User: The target is an HTH rpiR-type domain-containing protein: MTVIPDGHSSVRSLLYASMDTLSDSERRVGRALLAQYPSAGLTTVAELAGIAGVSPPTVIRFVNRLGFTGFPALQRALVHELNGELGSPLKQYPEKTHGRGEPSSLRHHGEAFASMLSTTFDEVPVSEFESLVRLLSDPSRQVRITGGRFSRVLADYTAMHLQILRAGVEFVRSEDIDQRTAIADSTSSTVLVVYDYRRYSDVSLRLARQMSERGATICLFTDNWLSPIAKFAKVVLPSRVDSASPFDSLMAAMAVSEAAIGAVADHLGEQGVRRLSVIESSLDTH

The starting minibinder is: SYHRDRYMEALDVLMKFKNFDLLIEATEFILPSGYLSNDEKREFLDKAQPFLEEQAKTDPNGAAALTELLRLRAQFEAAVAAQ

A model of the two together, with the target as the first chain:
């Protein structure tokens, strides 16, 4: 029987909660594991170290830092997670017992969202969130924000709020010319915020990769299975997407995005307030 | 199914790296699972068994794992037959 330390229900949950205590090299191991979860951990110490770009002793320190007695104990915990239902089409409907005899009510949906939000804010690493806020608050950075089919609504929403707070923020549409110009304009001062959730967008992946190759810093909002963009993103902010509905939900991602907007406003202080005042008076009908 | 694909992907990795102990532990966990059909469980076993039969030719740990897999398979089929 395998026990996951600190009462967590999964290695994934434990890892997210531990991110702030890990060294940079140990975080690379954690990200490598999360990028192909759980399969990357079912390999060997040497193989996982290779994937993460670290030494084998770093993998051992990572395992011990999470509270496991050794790599085999971590692997046993990962194998036991194979029964997880996250992302299963069959689990996108309430289980038969829940769907039968339980009313589909406003209260039920509200409770599901509250739980999803609480869990998401417990699992988002504070260090990743603070890194995002520092990048978005840096006036020398050009910020570009994009998303896939449904998540582009959230990307545009975030872009509009940040545009009120600072200059140099643009929403990148899915149109070919808009993506080509975003790539061409990319420099080491560019920040791309990308929203990418299962079934992950090849278009977003190509855009983020090409912007990264030109020096842009990639900040990724994604689900707990992690978009392929996570492999080269500097900042990764995962959120829960499971709700009472058969559709994945972006409510948790929106909540984290709003928290980031608020934190950016706090960082900018009077500068943001002055800009808001100018914007509010610019189209005044006095 | 999604669960079937996850288990088969994990099996491929365990076989590639010859992690016999973990392969058997995964089998012990998967066979009583409610998330796979009996046919999907058999698919897992049908892939794992030939691999272990080949490994058993040259690796005593593979031979031990094969013995355990066959024991677990027999238990599984007996339990299915009793239903």
């Amino acid at each position: 029987m395998t026990v996951i330390p600190d009462g967590h229900s999964s290695v994934r949950s434990l890892l997210y909660a531990s991110m702030d205590t890990l060294s940079d090299s140990e975080r690379r191991v954690g990200r490598a594991l999360l990028a192909q979860y759980p399969s990357a951990g079912l390999t060997t110490v040497a193989e996982l170290a290779g994937i993460a770009g670290v030494s084998p002793p770093t993998v051992i320190r990572f395992v011990n830092r999470l509270g496991f007695t050794g790599f085999p104990a971590l692997q046993r915990a990962l194998v036991h997670e194979l029964n997880g239902e996250l992302g299963s089409p069959l689990k996108q409907y309430p289980e038969k017992t829940h769907g039968r005899g339980e009313p589909s009510s406003l209260r039920h949906h509200g409770e599901a969202f509250a739980s999803m939000l609480s869990t998401t804010f417990d699992e988002v690493p504070v260090s990743e969130f603070e890194s995002l806020v520092r990048l978005l608050s840096d006036p020398s950075r050009q910020v570009r924000i994009t998303g896939g089919r449904f998540s582009r609504v959230l990307a545009d929403y975030t872009a509009m709020h940040l545009q009120i707070l600072r200059a140099g923020v643009e929403f990148v549409r899915s149109e070919d010319i808009d993506q080509r110009t975003a790539i061409a304009d990319s420099t080491s001062s560019t920040v791309l915020v990308v929203y990418d959730y299962r079934r992950y967008s090849d278009v977003s992946l190509r855009l983020a990769r090409q912007m990264s190759e030109r020096g842009a810093t990639i900040c990724l909002f994604t689900d707990n299975w992690l978009s392929p963009i996570a492999k080269f993103a500097k900042v990764v902010l995962p959120s829960r997407v499971d709700s009472a509905s058969p559709f994945d939900s972006l409510m948790a991602a929106m909540a984290v995005s709003e928290a980031a907007i608020g934190a950016v406003a706090d960082h900018l202080g009077e500068q943001g307030v002055r800009r808001l005042s100018v914007i509010e008076s610019s189209l005044d009908t006095h | 199914s999604y669960h079937r694909d996850r288990y088969m992907e994990a099996l491929d990795v365990l076989m590639k790296f010859k992690n016999f102990d973990l392969l058997i532990e995964a089998t012990e966990f998967i066979l009583p699972s409610g998330y796979l059909s009996n046919d999907e469980k058999r698919e897992f076993l049908d892939k794992a068994q030939p691999f272990l039969e080949e490994q058993a030719k040259t690796d005593p740990n593979g031979a031990a794992a094969l013995t355990e897999l066959l024991r677990l398979r027999a238990q599984f089929e007996a339990a299915v037959a009793a239903q």

All structures and binding changes here are computed predictions, not measurements.

How does the first round, H3R/F17M/L22G/F29S on the binder, fare?

Model: It ranks far worse than the start, which remains the current lead. In the starting binder, F17 rests against the target's T43, T44 and E47, L22 against Q75, R76 and V79, and F29 against H80 and N83, while H3 has no stable contact. The variant cannot be placed reliably. Lost hydrophobic packing is a likely cause, but no single swap can be blamed.

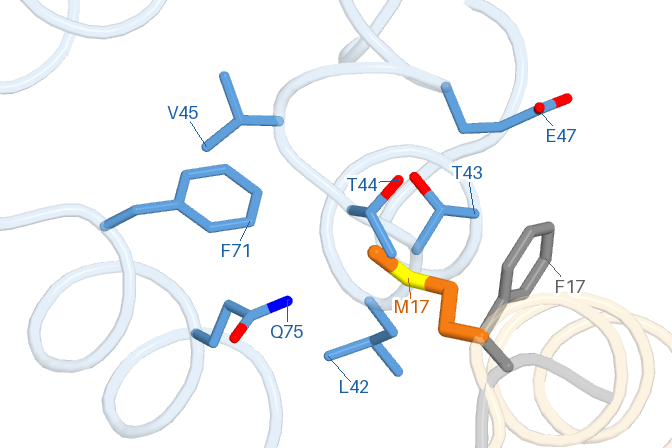
F17M overlaid on the earlier pose near target T43, T44 and E47, with the old side chain gray, the new one orange and target residues blue. Here and below, any dashes link polar atoms that lie close in one sampled model; some don't hold up in repeat predictions, and the text doesn't count them.

User: What about R6N, in helix 1?

Model: The ranking is about level, so the swap is dropped. Arginine lies against the target's L82, whereas the shorter asparagine only grazes it, suggesting that this contact contributes little.

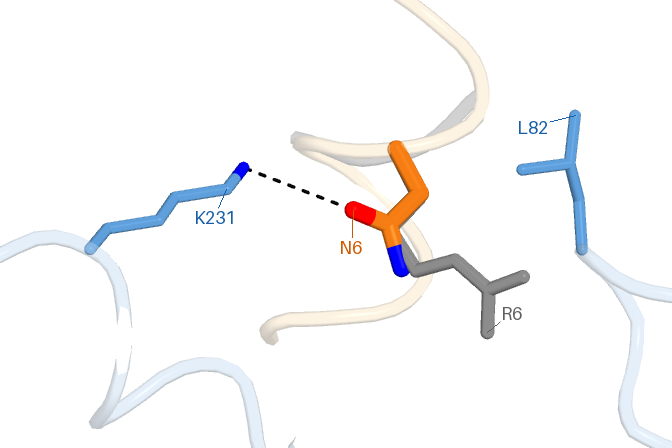
R6N beside target L82 and K231.

User: And Y35I, in a loop?

Model: It also ranks about the same and is not kept. Tyrosine brushes the target's K91, while isoleucine settles against N83 instead, with no evident benefit.

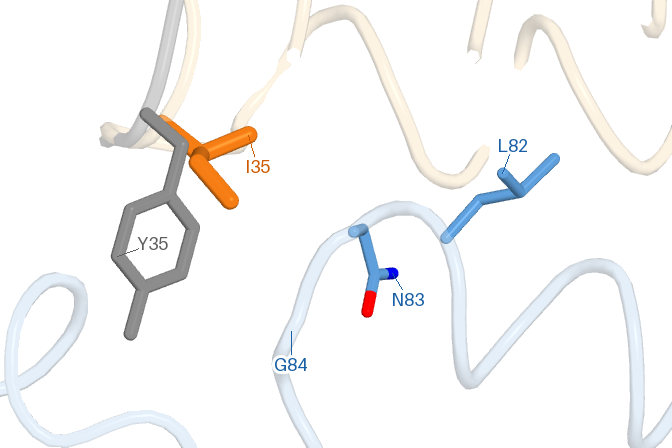
Y35I with target L82, N83 and G84.

User: What does N19D do?

Model: This swap ranks worse and is set aside. The binder's N19, in a loop, only skims the target's Q75, yet with aspartate the binder's placement becomes uncertain. The added negative charge may be unwelcome, but so faint a contact does not explain the result.

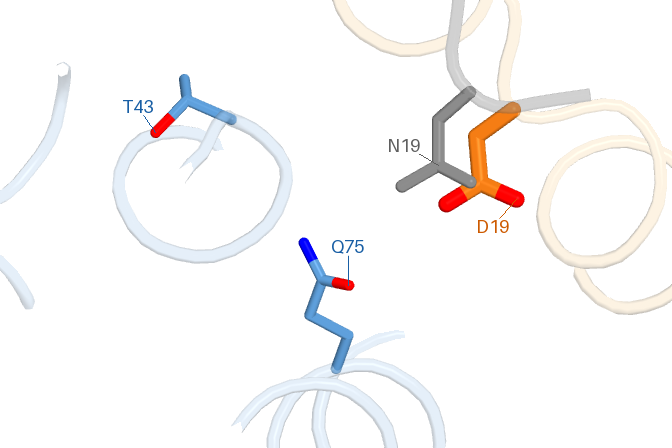
N19D near target T43 and Q75.

User: How does V13W compare?

Model: It ranks far worse, leaving the start in the lead. Valine in helix 1 fits against the target's L42 and T43, and with tryptophan no dependable arrangement emerges. The large ring probably has no room there.

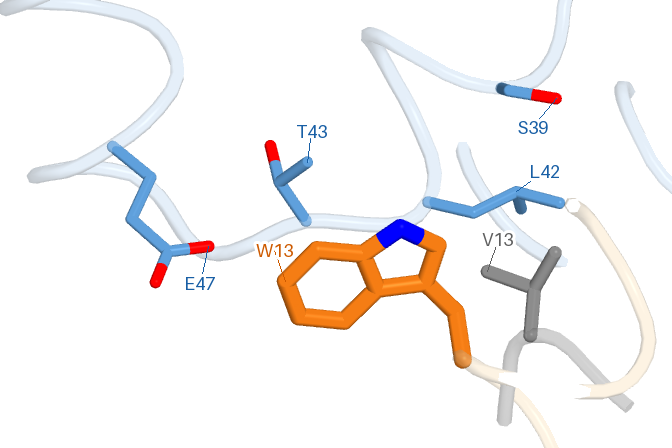
V13W among target S39, L42, T43 and E47.

User: What happens with S33D?

Model: The design ranks better and becomes the current lead. Serine in this loop hydrogen-bonds to the target's N83. Aspartate instead leans on N83 and hydrogen-bonds to the backbone of G84. A carboxylate is a good partner for a backbone NH, which may account for the gain.

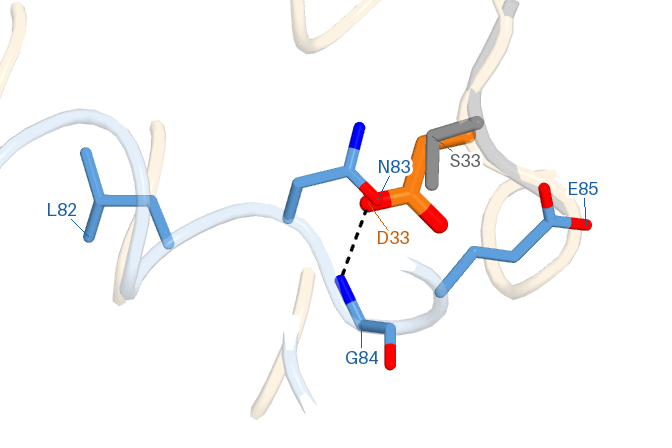
S33D beside target N83, G84 and E85.

User: Building on that, how does Y2F/N19Q/E25D/D33H do?

Model: It ranks worse, so the current lead stands. The binder's Y2 sits against the target's Y200, L226 and P228 and hydrogen-bonds to the L226 backbone; phenylalanine, lacking the hydroxyl, lies on W225 instead. N19Q moves a hydrogen bond from target Q75 to the T43 backbone. E25D loses the bond to target H80 and most contact with R76, and D33H gives up the hold on N83 and G84.

The binder also shifts, gaining contacts with target Q36, L42 and L86 while its Y7 loses a bond to the N83 backbone. The cost cannot be assigned to one swap.

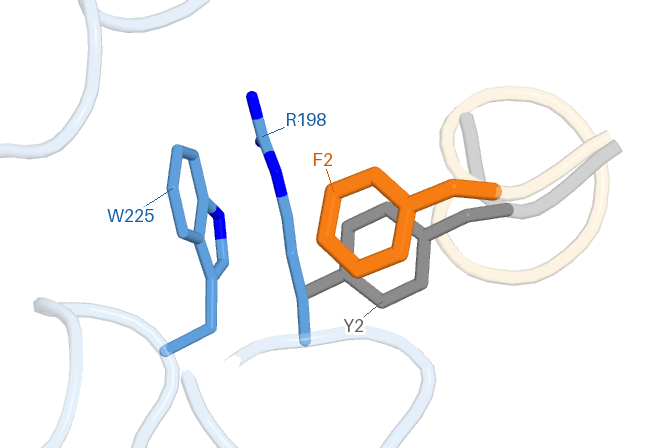
Y2F with target R198 and W225.

User: And L22D, in helix 2?

Model: That ranks far worse and is discarded. Leucine nestles against the target's Q75, R76 and V79, whereas the aspartate variant has no trustworthy placement. Despite the arginine's positive charge, this patch appears to need a nonpolar partner for V79 and the carbon stretches of its neighbors.

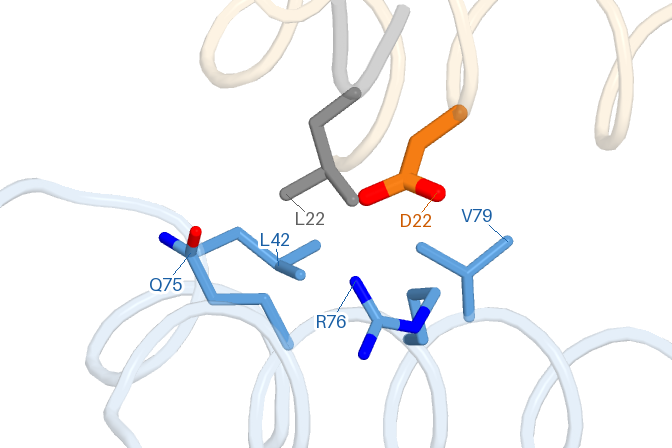
L22D facing target Q75, R76 and V79.

User: What comes of R6L?

Model: The ranking hardly moves, and arginine stays. In the current lead it only grazes the target's P38, E81, L82 and W225. Leucine is similarly peripheral to Y37, P38 and L82, so it probably buries little nonpolar surface.

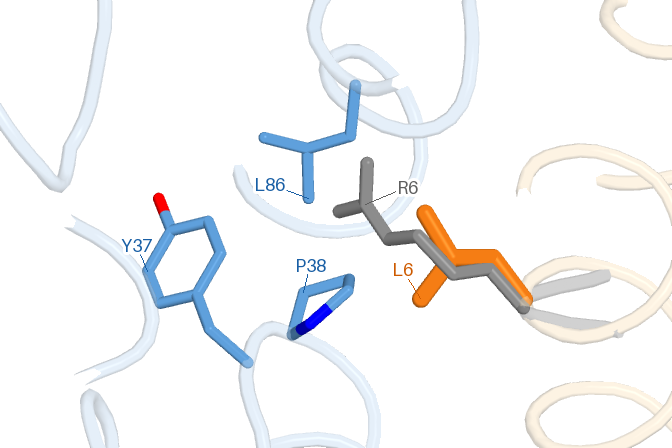
R6L near target Y37, P38 and L86.

User: How about F29V?

Model: This round ranks far better, and F29V joins S33D in the current lead. Both side chains sit in helix 2 against the target's H80 and N83. A backbone hydrogen bond to N83 drops out here, while the binder's E25 gains packing against H80. The smaller valine may let the helix seat more comfortably, though the contacts do not fully explain so large a gain.

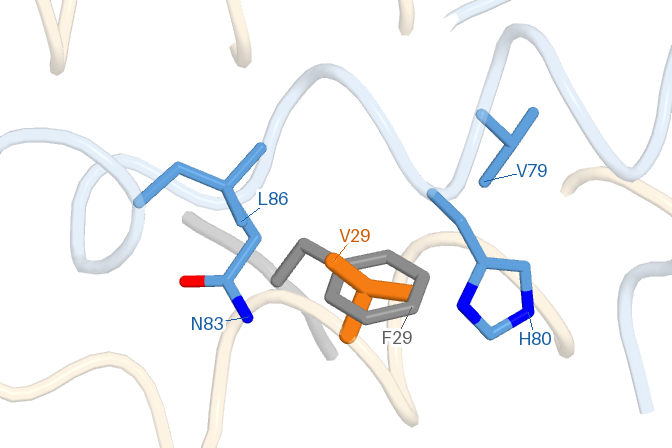
F29V beside target V79, H80 and N83.

User: Where does H3W/E9A/L22T/D33H land?

Model: It ranks far worse, and none of it carries forward. In the current lead, H3 meets the target's G84, E9 meets S39, L22 meets Q75 and R76, and D33 holds N83 and G84. The variant finds no convincing position. Losing the binder's L22 and D33 is a plausible cause given earlier rounds, but neither swap is isolated.

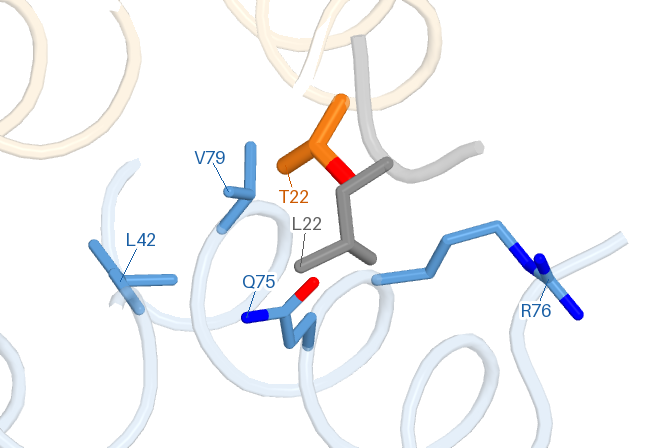
L22T with target Q75, R76 and V79.

User: What about R6Q/Y7F/E9R/E25K?

Model: The combination ranks far worse and is rejected. R6Q removes a positive charge near the target's R12, but Y7F loses the hydrogen bond to the target's L82 backbone, and E9R keeps only a glancing contact with S39. The binder's E25 lies along target R76, V79 and H80 and hydrogen-bonds to H80; lysine retains only V79, perhaps repelled by R76. Together these losses seem to outweigh a new contact between binder Y35 and target E85.

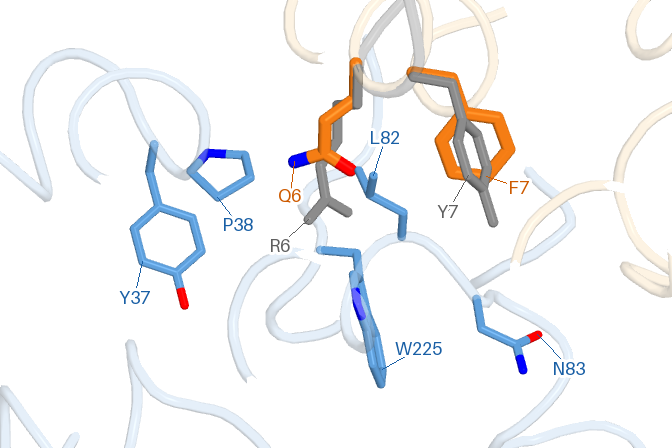
R6Q/Y7F near target Y37, P38, L82, N83 and W225.

User: And E25L/A26L/L36V/G62A?

Model: It ranks better, so all four swaps enter the current lead. E25L gives up the hydrogen bond to the target's H80 but still covers R76, V79 and H80, and A26L turns a faint contact with target V79 into real packing. Binder positions 36 and 62 have no stable target contact before or after.

Elsewhere, binder E9 gains a hydrogen bond to target S39, and Y35 reaches target E85 and R199. Binder R6 is no longer close to target R12, and A10 leaves L82. More nonpolar cover around V79 plausibly helps, though the credit belongs to the set.

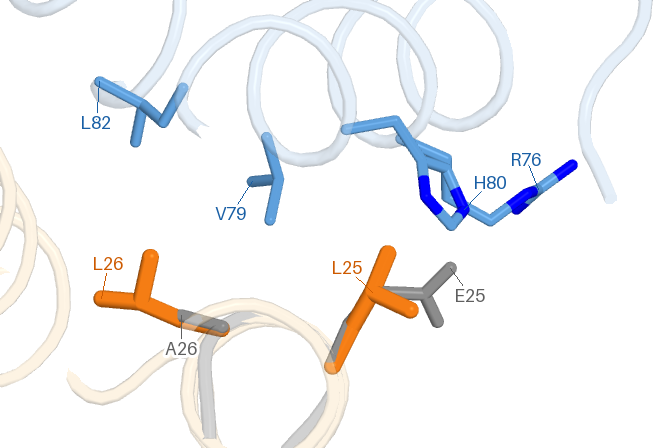
E25L/A26L facing target R76, V79 and H80.

User: What does R6Q do alone?

Model: The ranking is essentially unchanged, and the swap is not adopted. Glutamine rests on the target's L82 as arginine does, so the charge seems dispensable.

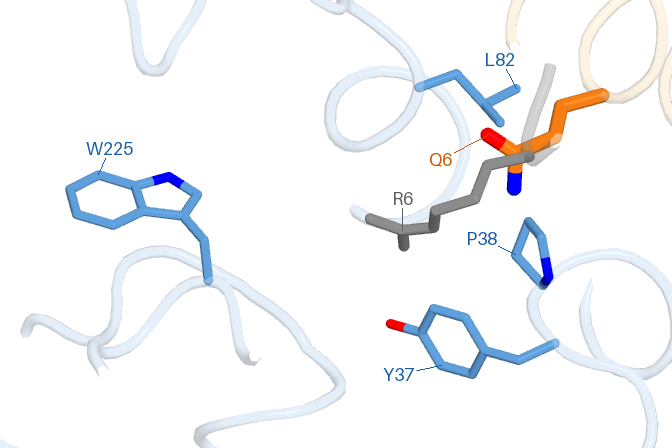
R6Q with target Y37, P38, L82 and W225.

User: How does V13T/L23I/P50A/L70I fare?

Model: It roughly ties with the current lead, which stays. Threonine has nearly valine's shape and keeps the contacts with the target's L42 and T43, consistent with size mattering here. The other swaps, in helices 2, 3 and 4, have no lasting target contact in either form.

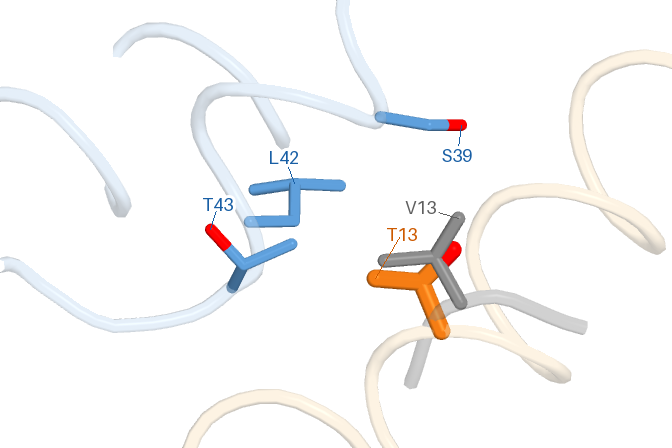
V13T beside target S39, L42 and T43.

User: And F17V?

Model: It ranks about the same and is left out. Valine keeps phenylalanine's contacts with the target's T43 and T44 but not E47, and binder E9 loses its hydrogen bond to target S39. Neither the full ring nor that bond appears essential.

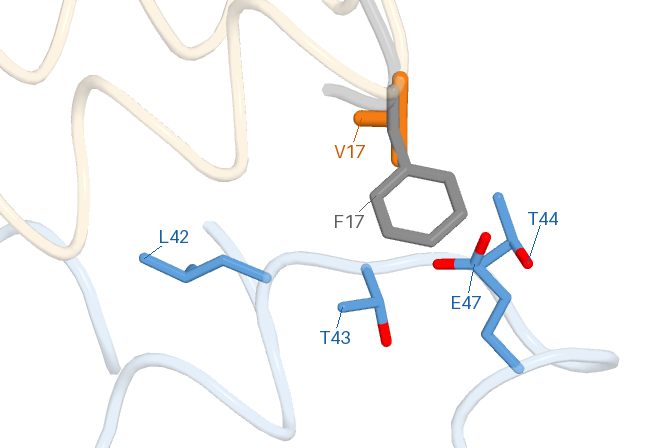
F17V near target T43, T44 and E47.

User: Which design is best overall?

Model: The one carrying E25L/A26L/F29V/S33D/L36V/G62A, which ranks far better than the start and has a confidently predicted interface: SYHRDRYMEALDVLMKFKNFDLLILLTEVILPDGYVSNDEKREFLDKAQPFLEEQAKTDPNAAAALTELLRLRAQFEAAVAAQ

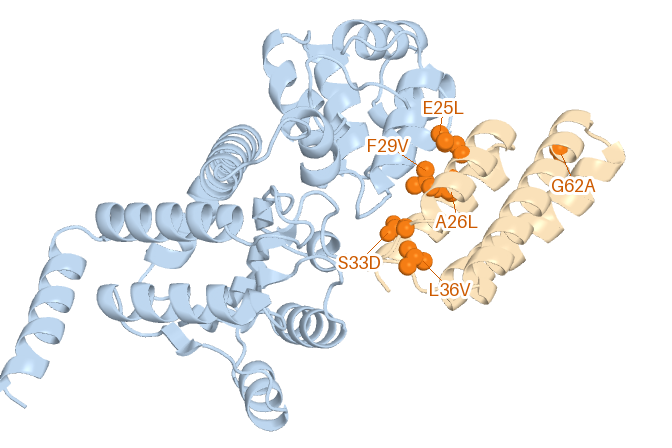
The whole final complex, with the target pale blue, the binder pale orange and side chains that differ from the start as orange spheres.

User: So what does this target want from a binder?

Model: The predictions favor a nonpolar face on helix 2 against the target's Q75, R76, V79 and H80: leucine at 22, valine over phenylalanine at 29, and leucines at 25 and 26, though that pair is supported only as part of a group. In the following loop they favor aspartate at 33, bonded to the target's G84 backbone despite the like charge of nearby E85.

On helix 1, they favor a compact side chain at 13 against target L42 and T43, while 17 accepts phenylalanine or valine. The binder's Y2, against target Y200 and P228, and Y7, against L82, seem worth keeping, although neither is changed alone. Binder position 6 tolerates varied side chains, and 35 accepts isoleucine in the starting design.

The clearest things to avoid are great bulk at 13 and aspartate at 19 or 22. Glycine or threonine at 22, aspartate or lysine at 25, serine at 29 and histidine at 33 are also suspect, but appear only in combinations that rank worse.